Antibody substitutions against syntaxin-binding protein 5-like

The target is syntaxin-binding protein 5-like, or a portion of it: MPHIIQLFFHRFGRPGVECYCQHESGAAVIQLQFLINEGALVSALADDTLHLWNLRQKRPAILHSLKFNRERITFCHLPFQSKWLYVGTERGNIHIVNVESFTLSGYVIMWNKAIELSSKSHPGPIVHISDNPMDEGKLLIGFESGTVVLWDLKSKKADYRYTHDEAIHSVAWHHEGKQFICSHSDGTLTIWNVKSPTKPFQTITPH

The starting antibody Fv, with heavy chain (HC) and light chain (LC) each numbered sequentially: VH: EVQLQQSGAELVKAGASVKLSCPASGLIFTEYYMHWVKQRPEQGLEWIGRIYPGTGITKFDPKFQGKATITADTSSNTAYLQLSSLTSEDTAVYYCARLYRDALDYWGQGTTLTVSS VL: DIQMTQSSSSFSVSLGDRVTITCKATEDVIFFLAWYQQKPGSAPRLLISGVDELETGVPSRFSGSGSGKDYTLSITSLQTEDVATYYCQQSLSSPYTFGGGTKLEIK

In silico complex, binder last:
């Protein structure tokens, strides 16, 4: 059921526990983000809403909800122990939400600031956001077009842009934060050195 | 309740090394960054660096590269700050503090280090 | 590196005053700003995170504001226990630098 979140908890040395979170709207769940060690969960829905759940109760309950104004959510990312949830949208923008008050910060990473140095065409929806595992001030932003941007929160500019002409399915950092890998819609994998943006370090093509 | 019970005052000769400890309780030690902050007498706060105990990964202010080493022992839930080649400039109170939601919400009581000639 | 400057190192204040402490960053720190209170002989205490969010147990007479490079801590109706040194800190980019501090003194 795409509108039901089924949670499976396993306590060390004890049987797992199931619980269910059902949204009243029935909108499909797009993504989930746990708040580690807080007994809480953020759900992003297809109806442009975010919900904060309290999981410490016998029945999970919504504590807060936030509705975006006709801007469909496509990805969300909460950096480790951060106050700030990064919410990517179909318009290619990243909104930033305070996870404690569950309010918009008003600060937006705009698509035309992220890619303006490399291209003037719209890069499509946000499909990936993650912070560098070794440098929490750097965000890796993936666009549906196949463009990836390394955004520097300090300078408020892109450090590098990595362009491949096939749409991105997924992105993952190498744990040292010096490389990342993308999977693409044609089954191709591209491996990138962060500091070498002009071409992939390696391209793996399907047979 | 989170508690950071720092080690007691240290008197150490110039040129030597010292290792300050920050045992932590009331938290899941591997799930929080631990920061170290220096405060010289009658001076402000100076960020030294931090560690993520879950992986042991550290980051430092460049001013402390080569001076400070930060480690963690997950079996004892203790963070450590080691200072080498001590000089009179290292005489200070050293705090450990937990990062939560981009701020240092719990602080140890501080360890006073005195470096003698 | 981002530097944080508190232009006044001390203020002479009277009980009941409205006190405003400023902090200037060399870069726009967005919302990655916190305020700490430190009394002599004690560790710092977190007062405010995210520019304007009071920590649990902090009196409502404290408030934070600001954006871009300029941030303010305000105390409306100063109490005896508010006499302390106040520090700002940015958490946007390592090193996570503090301001130089502002000490409040009773005149």
């Amino acid at each position: 059921m795409p509108h039901i979140i089924q949670l499976f908890f396993h306590r060390f040395g004890r049987p797992g526990v199931e619980c269910y979170c059902q949204h009243e709207s029935g909108a499909a769940v797009i993504q989930l983000q746990f708040l580690i060690n807080e007994g809480a969960l953020v759900s992003a829905l297809a109806d442009d809403t975010l919900h904060l759940w309290n999981l410490r109760q016998k029945r999970p309950a919504i504590l807060h909800s936030l509705k975006f104004n006709r801007e469909r959510i496509t990805f969300c990312h909460l950096p480790f122990q951060s106050k700030w949830l990064y919410v990517g949208t179909e318009r290619g923008n990243i909104h930033i939400v305070n996870v404690e008050s569950f309010t918009l910060s008003g600060y937006v990473i705009m698509w035309n600031k992220a890619i303006e140095l490399s291209s003037k065409s719209h890069p499509g929806p946000i499909v990936h956001i993650s912070d560098n595992p070794m440098d929490e001030g750097k965000l890796l932003i993936g666009f549906e077009s196949g463009t990836v941007v390394l955004w520097d929160l300090k300078s408020k500019k892109a450090d590098y842009r990595y362009t491949h002409d096939e749409a991105i399915h997924s992105v993952a950092w190498h744990h040292e934060g010096k490389q990342f890998i993308c999977s693409h819609s044609d089954g191709t994998l591209t491996i990138w050195n962060v500091k070498s943006p002009t071409k992939p370090f390696q391209t793996i093509t399907p047979h | 309740e989170v508690q950071l019970q720092q080690s007691g005052a240290e008197l150490v000769k110039a040129g030597a090394s010292v290792k300050l400890s920050c045992p932590a309780s009331g938290l899941i030690f591997t799930e929080y960054y631990m920061h170290w902050v220096k405060q010289r007498p009658e001076q402000g706060l100076e960020w030294i660096g931090r560690i993520y105990p879950g992986t042991g990964i550290t980051k430092f202010d460049p001013k402390f590269q080569g001076k400070a080493t930060i480690t963690a022992d997950t079996s004892s839930n203790t963070a450590y700050l080691q200072l080498s080649s001590l000089t009179s400039e290292d005489t200070a109170v050293y705090y450990c503090a937990r990062l939560y939601r981009d701020a240092l919400d719990y602080w140890g009581q501080g360890t006073t280090l005195t470096v003698s000639s | 590196d981002i530097q944080m400057t508190q232009s006044s190192s001390s203020f002479s204040v009277s009980l009941g005053d409205r006190v405003t402490i400023t902090c200037k960053a060399t870069e726009d720190v967005i919302f990655f700003l916190a305020w700490y209170q430190q009394k002599p002989g004690s560790a710092p205490r977190l007062l405010i995170s995210g520019v304007d969010e009071l920590e649990t147990g902090v009196p409502s007479r404290f408030s934070g504001s600001g954006s871009g490079k300029d941030y303010t801590l305000s105390i409306t109706s100063l109490q005896t226990e508010d006499v302390a040194t106040y520090y700002c800190q940015q958490s946007l980019s390592s090193p996570y630098t503090f301001g130089g501090g502002t000490k409040l003194e009773i005149k």

All structures and binding effects described here are predicted by computation, and none has been measured.

1. What happens when the starting design, the first template, receives HC I28R and HC Y100W? Result: The modelled interface is about as good as before, and the template stays. HC position 28 only grazes target Asn37 with either side chain. HC Trp100 loses the tyrosine's hydrogen bond to target Glu38 but still packs against Glu38 and Gln81, and adds Asn37. HC Tyr32 shifts from target Gln81 to Asn37, and HC Arg101 loses target Val99. These small gains and losses may cancel.

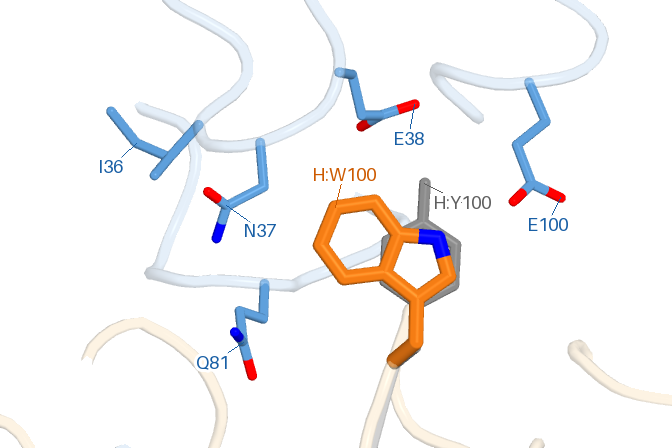
HC Y100W near target Asn37, Glu38 and Gln81, with the old side chain in gray, the new one in orange and target residues in blue. Here and below, any dashes link polar atoms that lie close in one sampled model; the text counts only contacts that most of the models share.

2. How does the template respond to LC F31W with LC S93D? Result: The mutant is predicted to bind far more weakly and is dropped. It has no reliable pose from which to read contacts. In the template, LC Phe31 lies against target Trp84, Ile96, Ser105 and Tyr107, and LC Ser93 against target Lys154. The larger tryptophan may crowd its site, but the new charge could also be responsible.

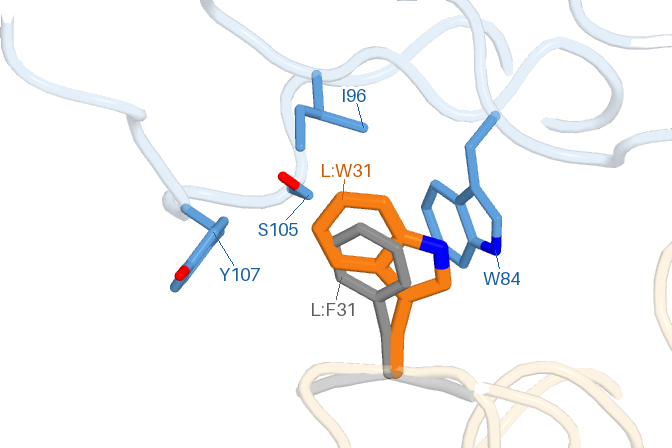
LC F31W overlaid on the template's pose, beside target Trp84, Ile96, Ser105 and Tyr107.

3. What is the effect of HC Y52L and HC D102S? Result: The modelled interface improves, and this mutant becomes the template. HC Leu52 packs on target Phe80 as the tyrosine did, so this hydrophobic contact does not require a ring. HC Ser102 keeps a hydrogen bond to the backbone of target Lys83 and trades one to Ser82 for a backbone-to-backbone bond with Gln81. LC Glu53 loses its packing on target Lys83. A small neutral residue may sit more easily against this loop than a charged one, though either substitution could supply the gain.

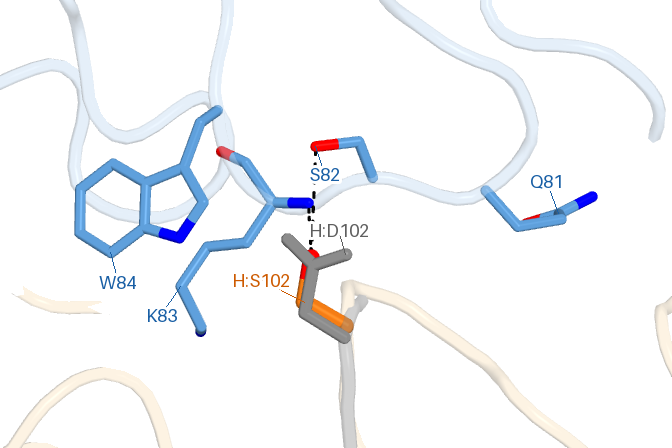
HC D102S beside target Gln81, Ser82, Lys83 and Trp84.

4. How does a mutant with HC Y100H and LC F31A compare? Result: It comes out ahead in the prediction and is the new template. HC His100 keeps the hydrogen bond to target Glu38 without the tyrosine's packing on Glu38 and Gln81. LC Ala31 retains only target Trp84 of the phenylalanine's partners, while neighboring LC Phe32 picks up target Ile96. HC Arg101 loses target Val99, and LC Ile30 loses target Lys156. With contacts mostly lost, the gain is not readily explained, although smaller side chains may let the loops settle better.

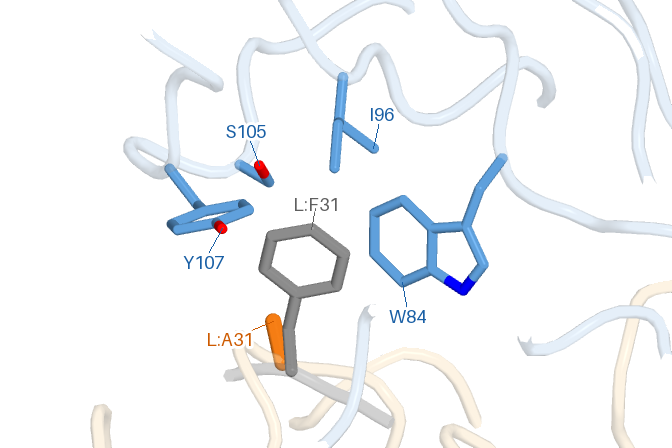
LC F31A beside target Trp84, Ile96, Ser105 and Tyr107.

5. What follows from HC S102D combined with LC F32Y? Result: The modelled interface deteriorates sharply, no dependable pose emerges, and the template is kept. HC Ser102 had bonded to the backbone of target Gln81 and Lys83, and LC Phe32 had packed on target Trp84 and Ile96. Aspartate at HC 102 was compatible with a pose in the starting design. That casts some suspicion on the tyrosine's hydroxyl in a hydrophobic site, or on the combination.

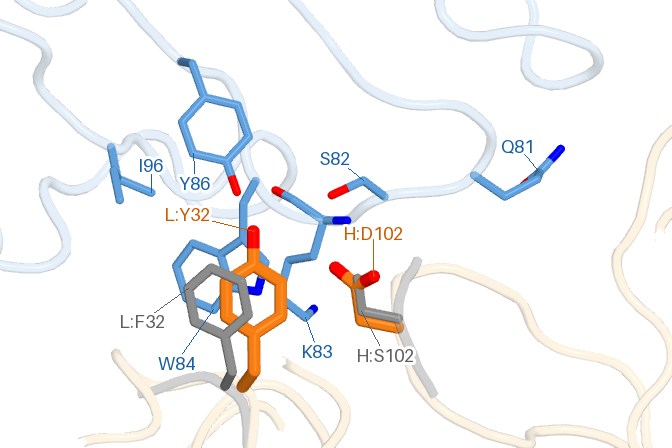
LC F32Y and HC S102D overlaid on the template's pose, near target Gln81, Ser82, Lys83, Trp84, Tyr86 and Ile96.

6. What do HC R101Y and LC L92D do together? Result: They are expected to reduce affinity greatly, and neither is kept. HC Arg101 had formed a salt bridge with target Glu38, bonded to the backbone of Gln81 and Ser82, and packed on Lys83 and Glu100. LC Leu92 had rested on target Leu153. The antibody now docks differently, with HC Tyr101 against target Lys67. LC Asp92 makes a salt bridge with target Lys83 and hydrogen bonds to Lys83, Trp84 and Asn98. These new bonds apparently cannot compensate for the original arrangement.

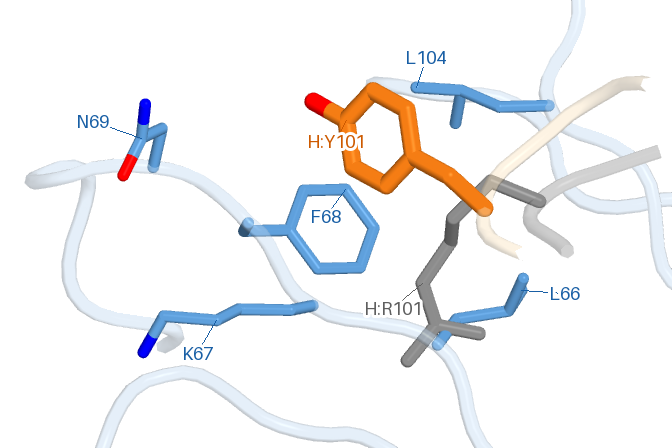
HC R101Y near target Leu66, Lys67, Phe68 and Asn69, with the template overlaid on the mutant's pose.

7. How does the pair LC G50D and LC L92P fare? Result: The mutant falls far behind in the prediction, without a trustworthy pose, and is discarded. LC Gly50 lies just within reach of target Lys83 and Trp84, where aspartate may lack room despite the nearby positive charge. Proline at LC 92 replaces the leucine that packs on target Leu153 and may also distort the loop. Either could account for the loss.

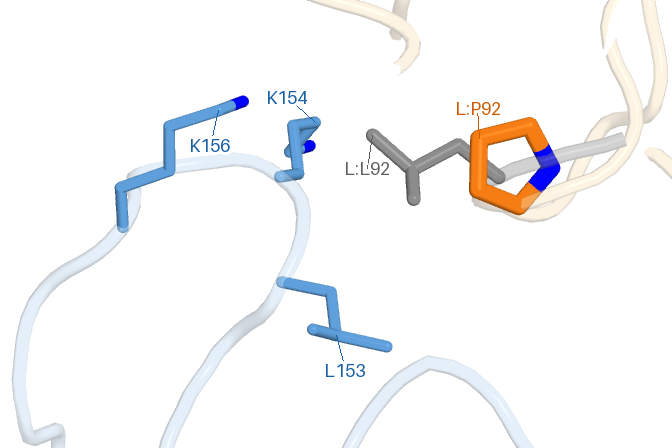
LC L92P overlaid on the template's pose, near target Leu153, Lys154 and Lys156.

8. What changes with HC I28A and HC T58N? Result: Predicted binding is essentially unchanged, as is the template. Before and after, HC position 28 merely brushes target Asn37 and HC position 58 brushes target Met134. HC Ile57 loses its packing on Met134 at no evident cost. Both substitutions seem too peripheral to matter much.

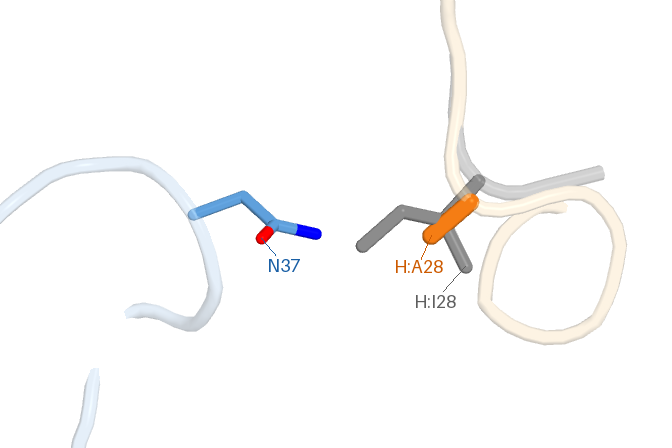
HC I28A beside target Asn37.

9. What happens when LC F32Y is paired with LC Y96L? Result: The mutant is predicted to bind much more weakly and is set aside. LC Tyr32 stays on target Trp84 and gains a hydrogen bond to Tyr86, but loses Ile96. LC Leu96 makes no lasting contact, whereas the tyrosine packed on target Glu136 and donated a hydrogen bond to it, which leucine's side chain cannot do. HC Arg101 gains packing on target Glu38. Losing the Glu136 bond is a plausible cause, but LC F32Y also appeared in mutant 5 and may share the blame.

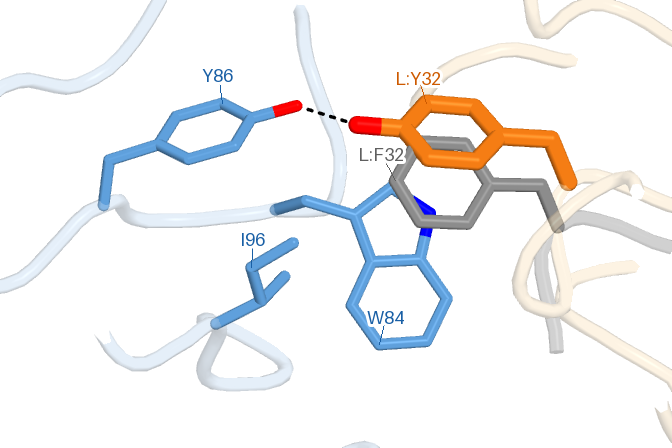
LC F32Y beside target Trp84, Tyr86 and Ile96.

10. What is the outcome of HC R101F with LC F32E? Result: The modelled interface deteriorates severely, with no convincing pose, so the template stands. Phenylalanine cannot reproduce the salt bridge from HC Arg101 to target Glu38. Glutamate puts a charge where LC Phe32 met the hydrophobic target residues Trp84 and Ile96. Both look like chemical mismatches, and their effects cannot be separated.

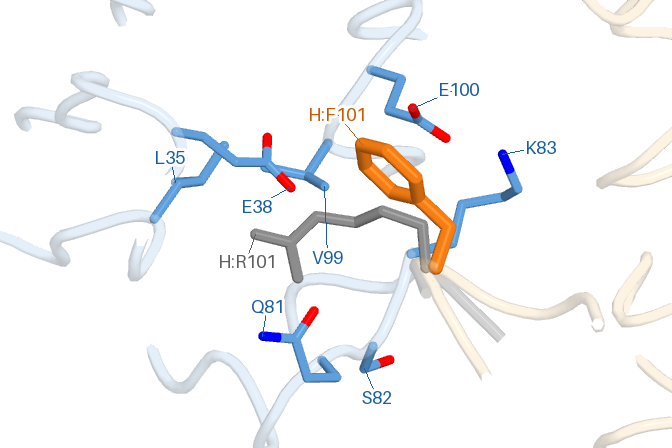
HC R101F overlaid on the template's pose, near target Glu38, Gln81, Ser82, Lys83 and Glu100.

11. How do HC K59G and LC L92D affect the complex? Result: A large reduction in affinity is expected, no pose is well defined, and the pair is dropped. HC Lys59 had only slight contact with target Met134 and Asp135, while LC Leu92 packed on target Leu153. Aspartate is a poor partner for leucine, and its presence in mutant 6 as well makes it the likelier cause. Glycine could also loosen the HC loop.

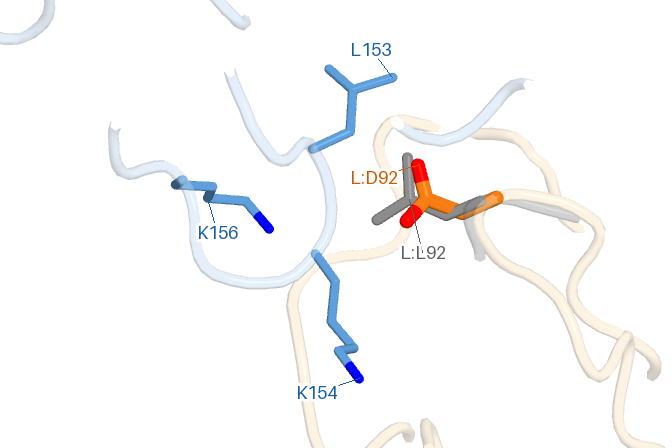
LC L92D overlaid on the template's pose, near target Leu153, Lys154 and Lys156.

12. Where do HC R50K and LC E27D leave the design? Result: It is roughly level in the prediction, and the template is retained. HC Lys50 preserves the arginine's salt bridge with target Glu136, suggesting that either positive side chain serves. LC Asp27 packs on target Lys154, which the glutamate scarcely reached, but brings no evident benefit.

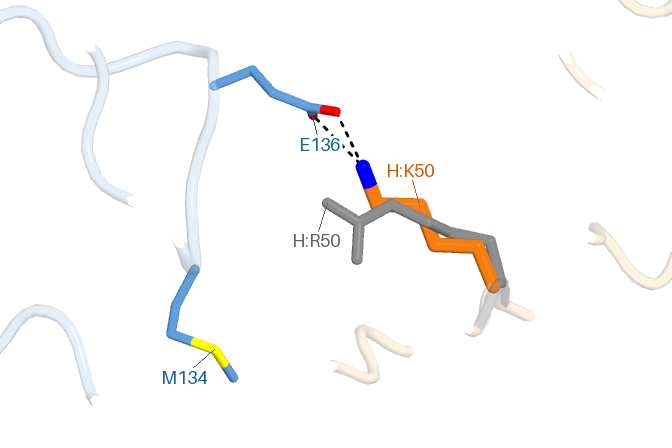
HC R50K beside target Met134 and Glu136.

13. What comes of HC R101N together with LC I30M? Result: Much weaker binding is predicted, with no reliable pose, and the mutant is discarded. Asparagine is polar but lacks the reach and charge that HC Arg101 brings to target Glu38. Methionine is a milder change for LC Ile30, which packed on target Tyr107. All three replacements of HC Arg101 accompany large losses, which points to the arginine's importance, although each came with a second substitution.

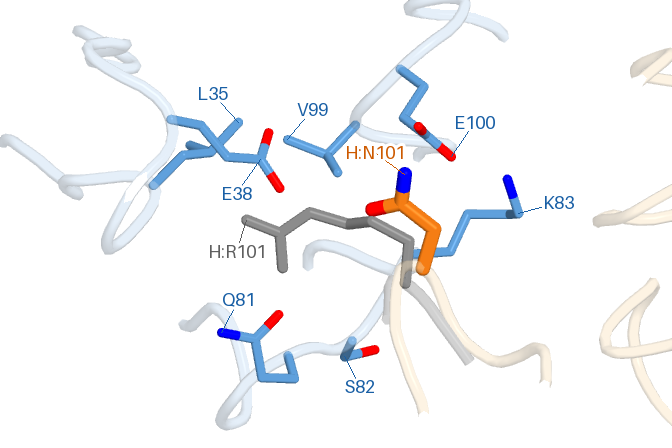
HC R101N overlaid on the template's pose, near target Glu38, Gln81, Ser82, Lys83 and Glu100.

14. How does the template take LC G50A and LC Y96W? Result: The modelled interface holds about steady, and the substitutions are not carried forward. LC Ala50 packs on target Lys83 and Trp84, so a methyl group seems to fit. LC Trp96 loses the tyrosine's packing on target Glu136 but keeps a hydrogen bond to it, which leucine could not, and LC Ser94 adds another. HC Lys59 replaces HC Ile57 against target Met134, and LC Ile30 regains target Lys156. The extra contacts yield no clear gain.

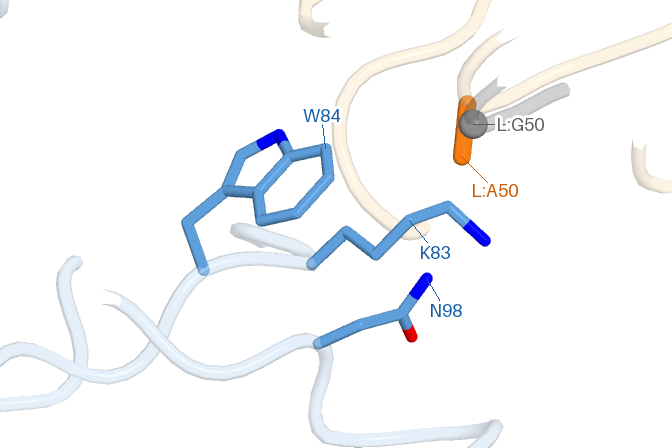
LC G50A beside target Lys83, Trp84 and Asn98.

15. What do HC I57V and LC E53D produce? Result: Little change in affinity is expected, and the template remains. HC Val57 packs on target Met134 as isoleucine did. LC Asp53 keeps the salt bridge with target Lys83 and the hydrogen bond to Asn98, loses the one to Ser101, and is still near the like charge of Glu100. Shorter side chains of the same chemistry appear adequate at both sites.

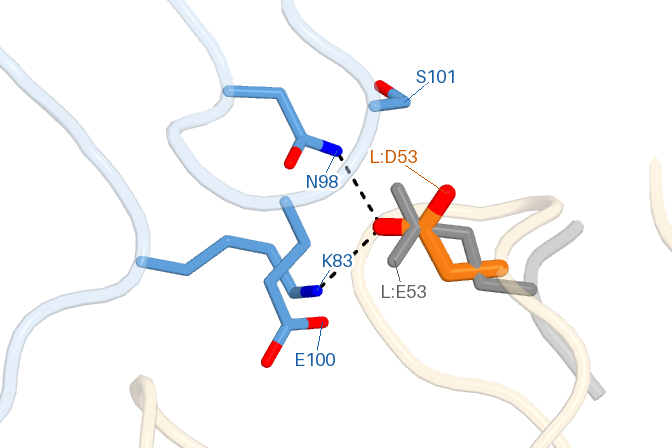
LC E53D beside target Lys83, Asn98, Glu100 and Ser101.

16. What is predicted for HC L52G with LC L92F? Result: The mutant comes out far behind in the prediction and is not kept. HC Gly52 has no side chain to cover target Phe80 as leucine and tyrosine did. LC Phe92 packs on target Leu153 and adds Lys154, but LC Ile2 loses Lys154 and LC Asp28 loses its backbone hydrogen bond to target Lys156. HC Lys59 gains a salt bridge with target Asp135. The loss may stem from uncovering Phe80, from the bulkier ring displacing neighboring contacts, or from both.

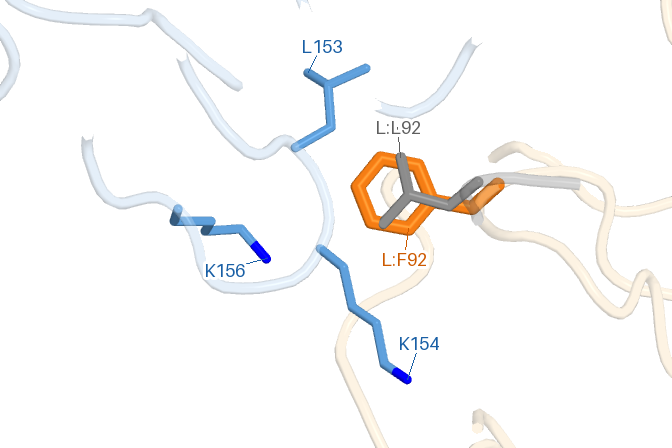
LC L92F beside target Leu153, Lys154 and Lys156.

17. How does LC G50D perform alongside LC S93D? Result: The modelled interface deteriorates greatly, no credible pose is found, and the template is unchanged. LC Gly50 had been close to target Lys83 and Trp84, and LC Ser93 had packed on target Lys154. Each aspartate also featured in an earlier large loss, though neither was tested alone. A nearby lysine seems to be no guarantee that an added negative charge will fit.

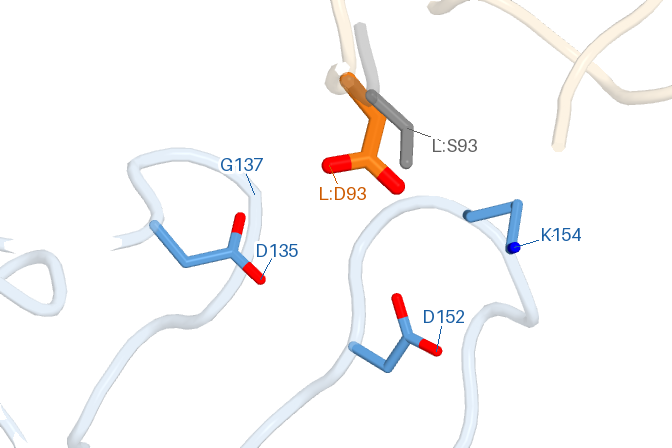
LC S93D overlaid on the template's pose, near target Asp135, Gly137, Asp152 and Lys154.

The best design overall is mutant 4, which carries HC Y52L, HC Y100H, HC D102S and LC F31A. It has a confidently modelled interface and is predicted to bind far more tightly than the starting design: VH: EVQLQQSGAELVKAGASVKLSCPASGLIFTEYYMHWVKQRPEQGLEWIGRILPGTGITKFDPKFQGKATITADTSSNTAYLQLSSLTSEDTAVYYCARLHRSALDYWGQGTTLTVSS VL: DIQMTQSSSSFSVSLGDRVTITCKATEDVIAFLAWYQQKPGSAPRLLISGVDELETGVPSRFSGSGSGKDYTLSITSLQTEDVATYYCQQSLSSPYTFGGGTKLEIK

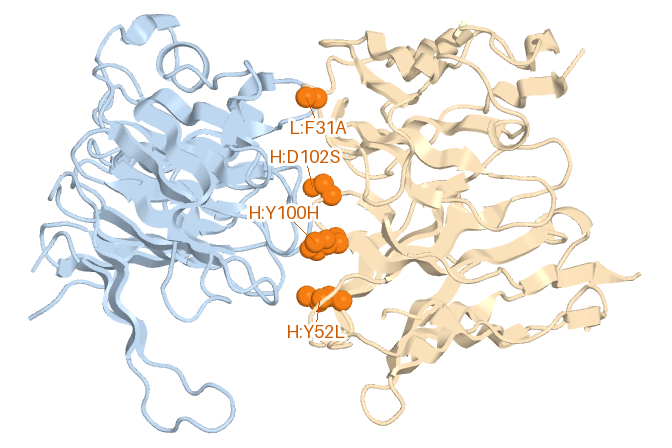
The whole final complex, with the target in pale blue, the antibody in pale orange and side chains that differ from the start as orange spheres.

What does this target want from a binder? The predictions favor an HC loop that engages target Glu38 and the backbone from Gln81 to Lys83, with arginine at HC 101 flanked by histidine at HC 100 and serine at HC 102. At target Glu136 they favor a positive residue at HC 50 and an aromatic hydrogen-bond donor, tyrosine or tryptophan, at LC 96. Either acidic residue at LC 53 pairs with target Lys83.

The favored hydrophobic contacts are HC Leu52 on target Phe80, LC Phe32 on target Trp84 and Ile96 with a small alanine at LC 31 beside it, and LC Leu92 on target Leu153. HC positions 28, 57 and 58 appear tolerant of the changes tried.

The predictions argue against replacing HC Arg101, LC Phe32 or LC Leu92, and against glycine at HC 52, tryptophan at LC 31, leucine at LC 96 and aspartate at LC 50 or 93. Because every substitution came in a pair, these single-position preferences remain inferences.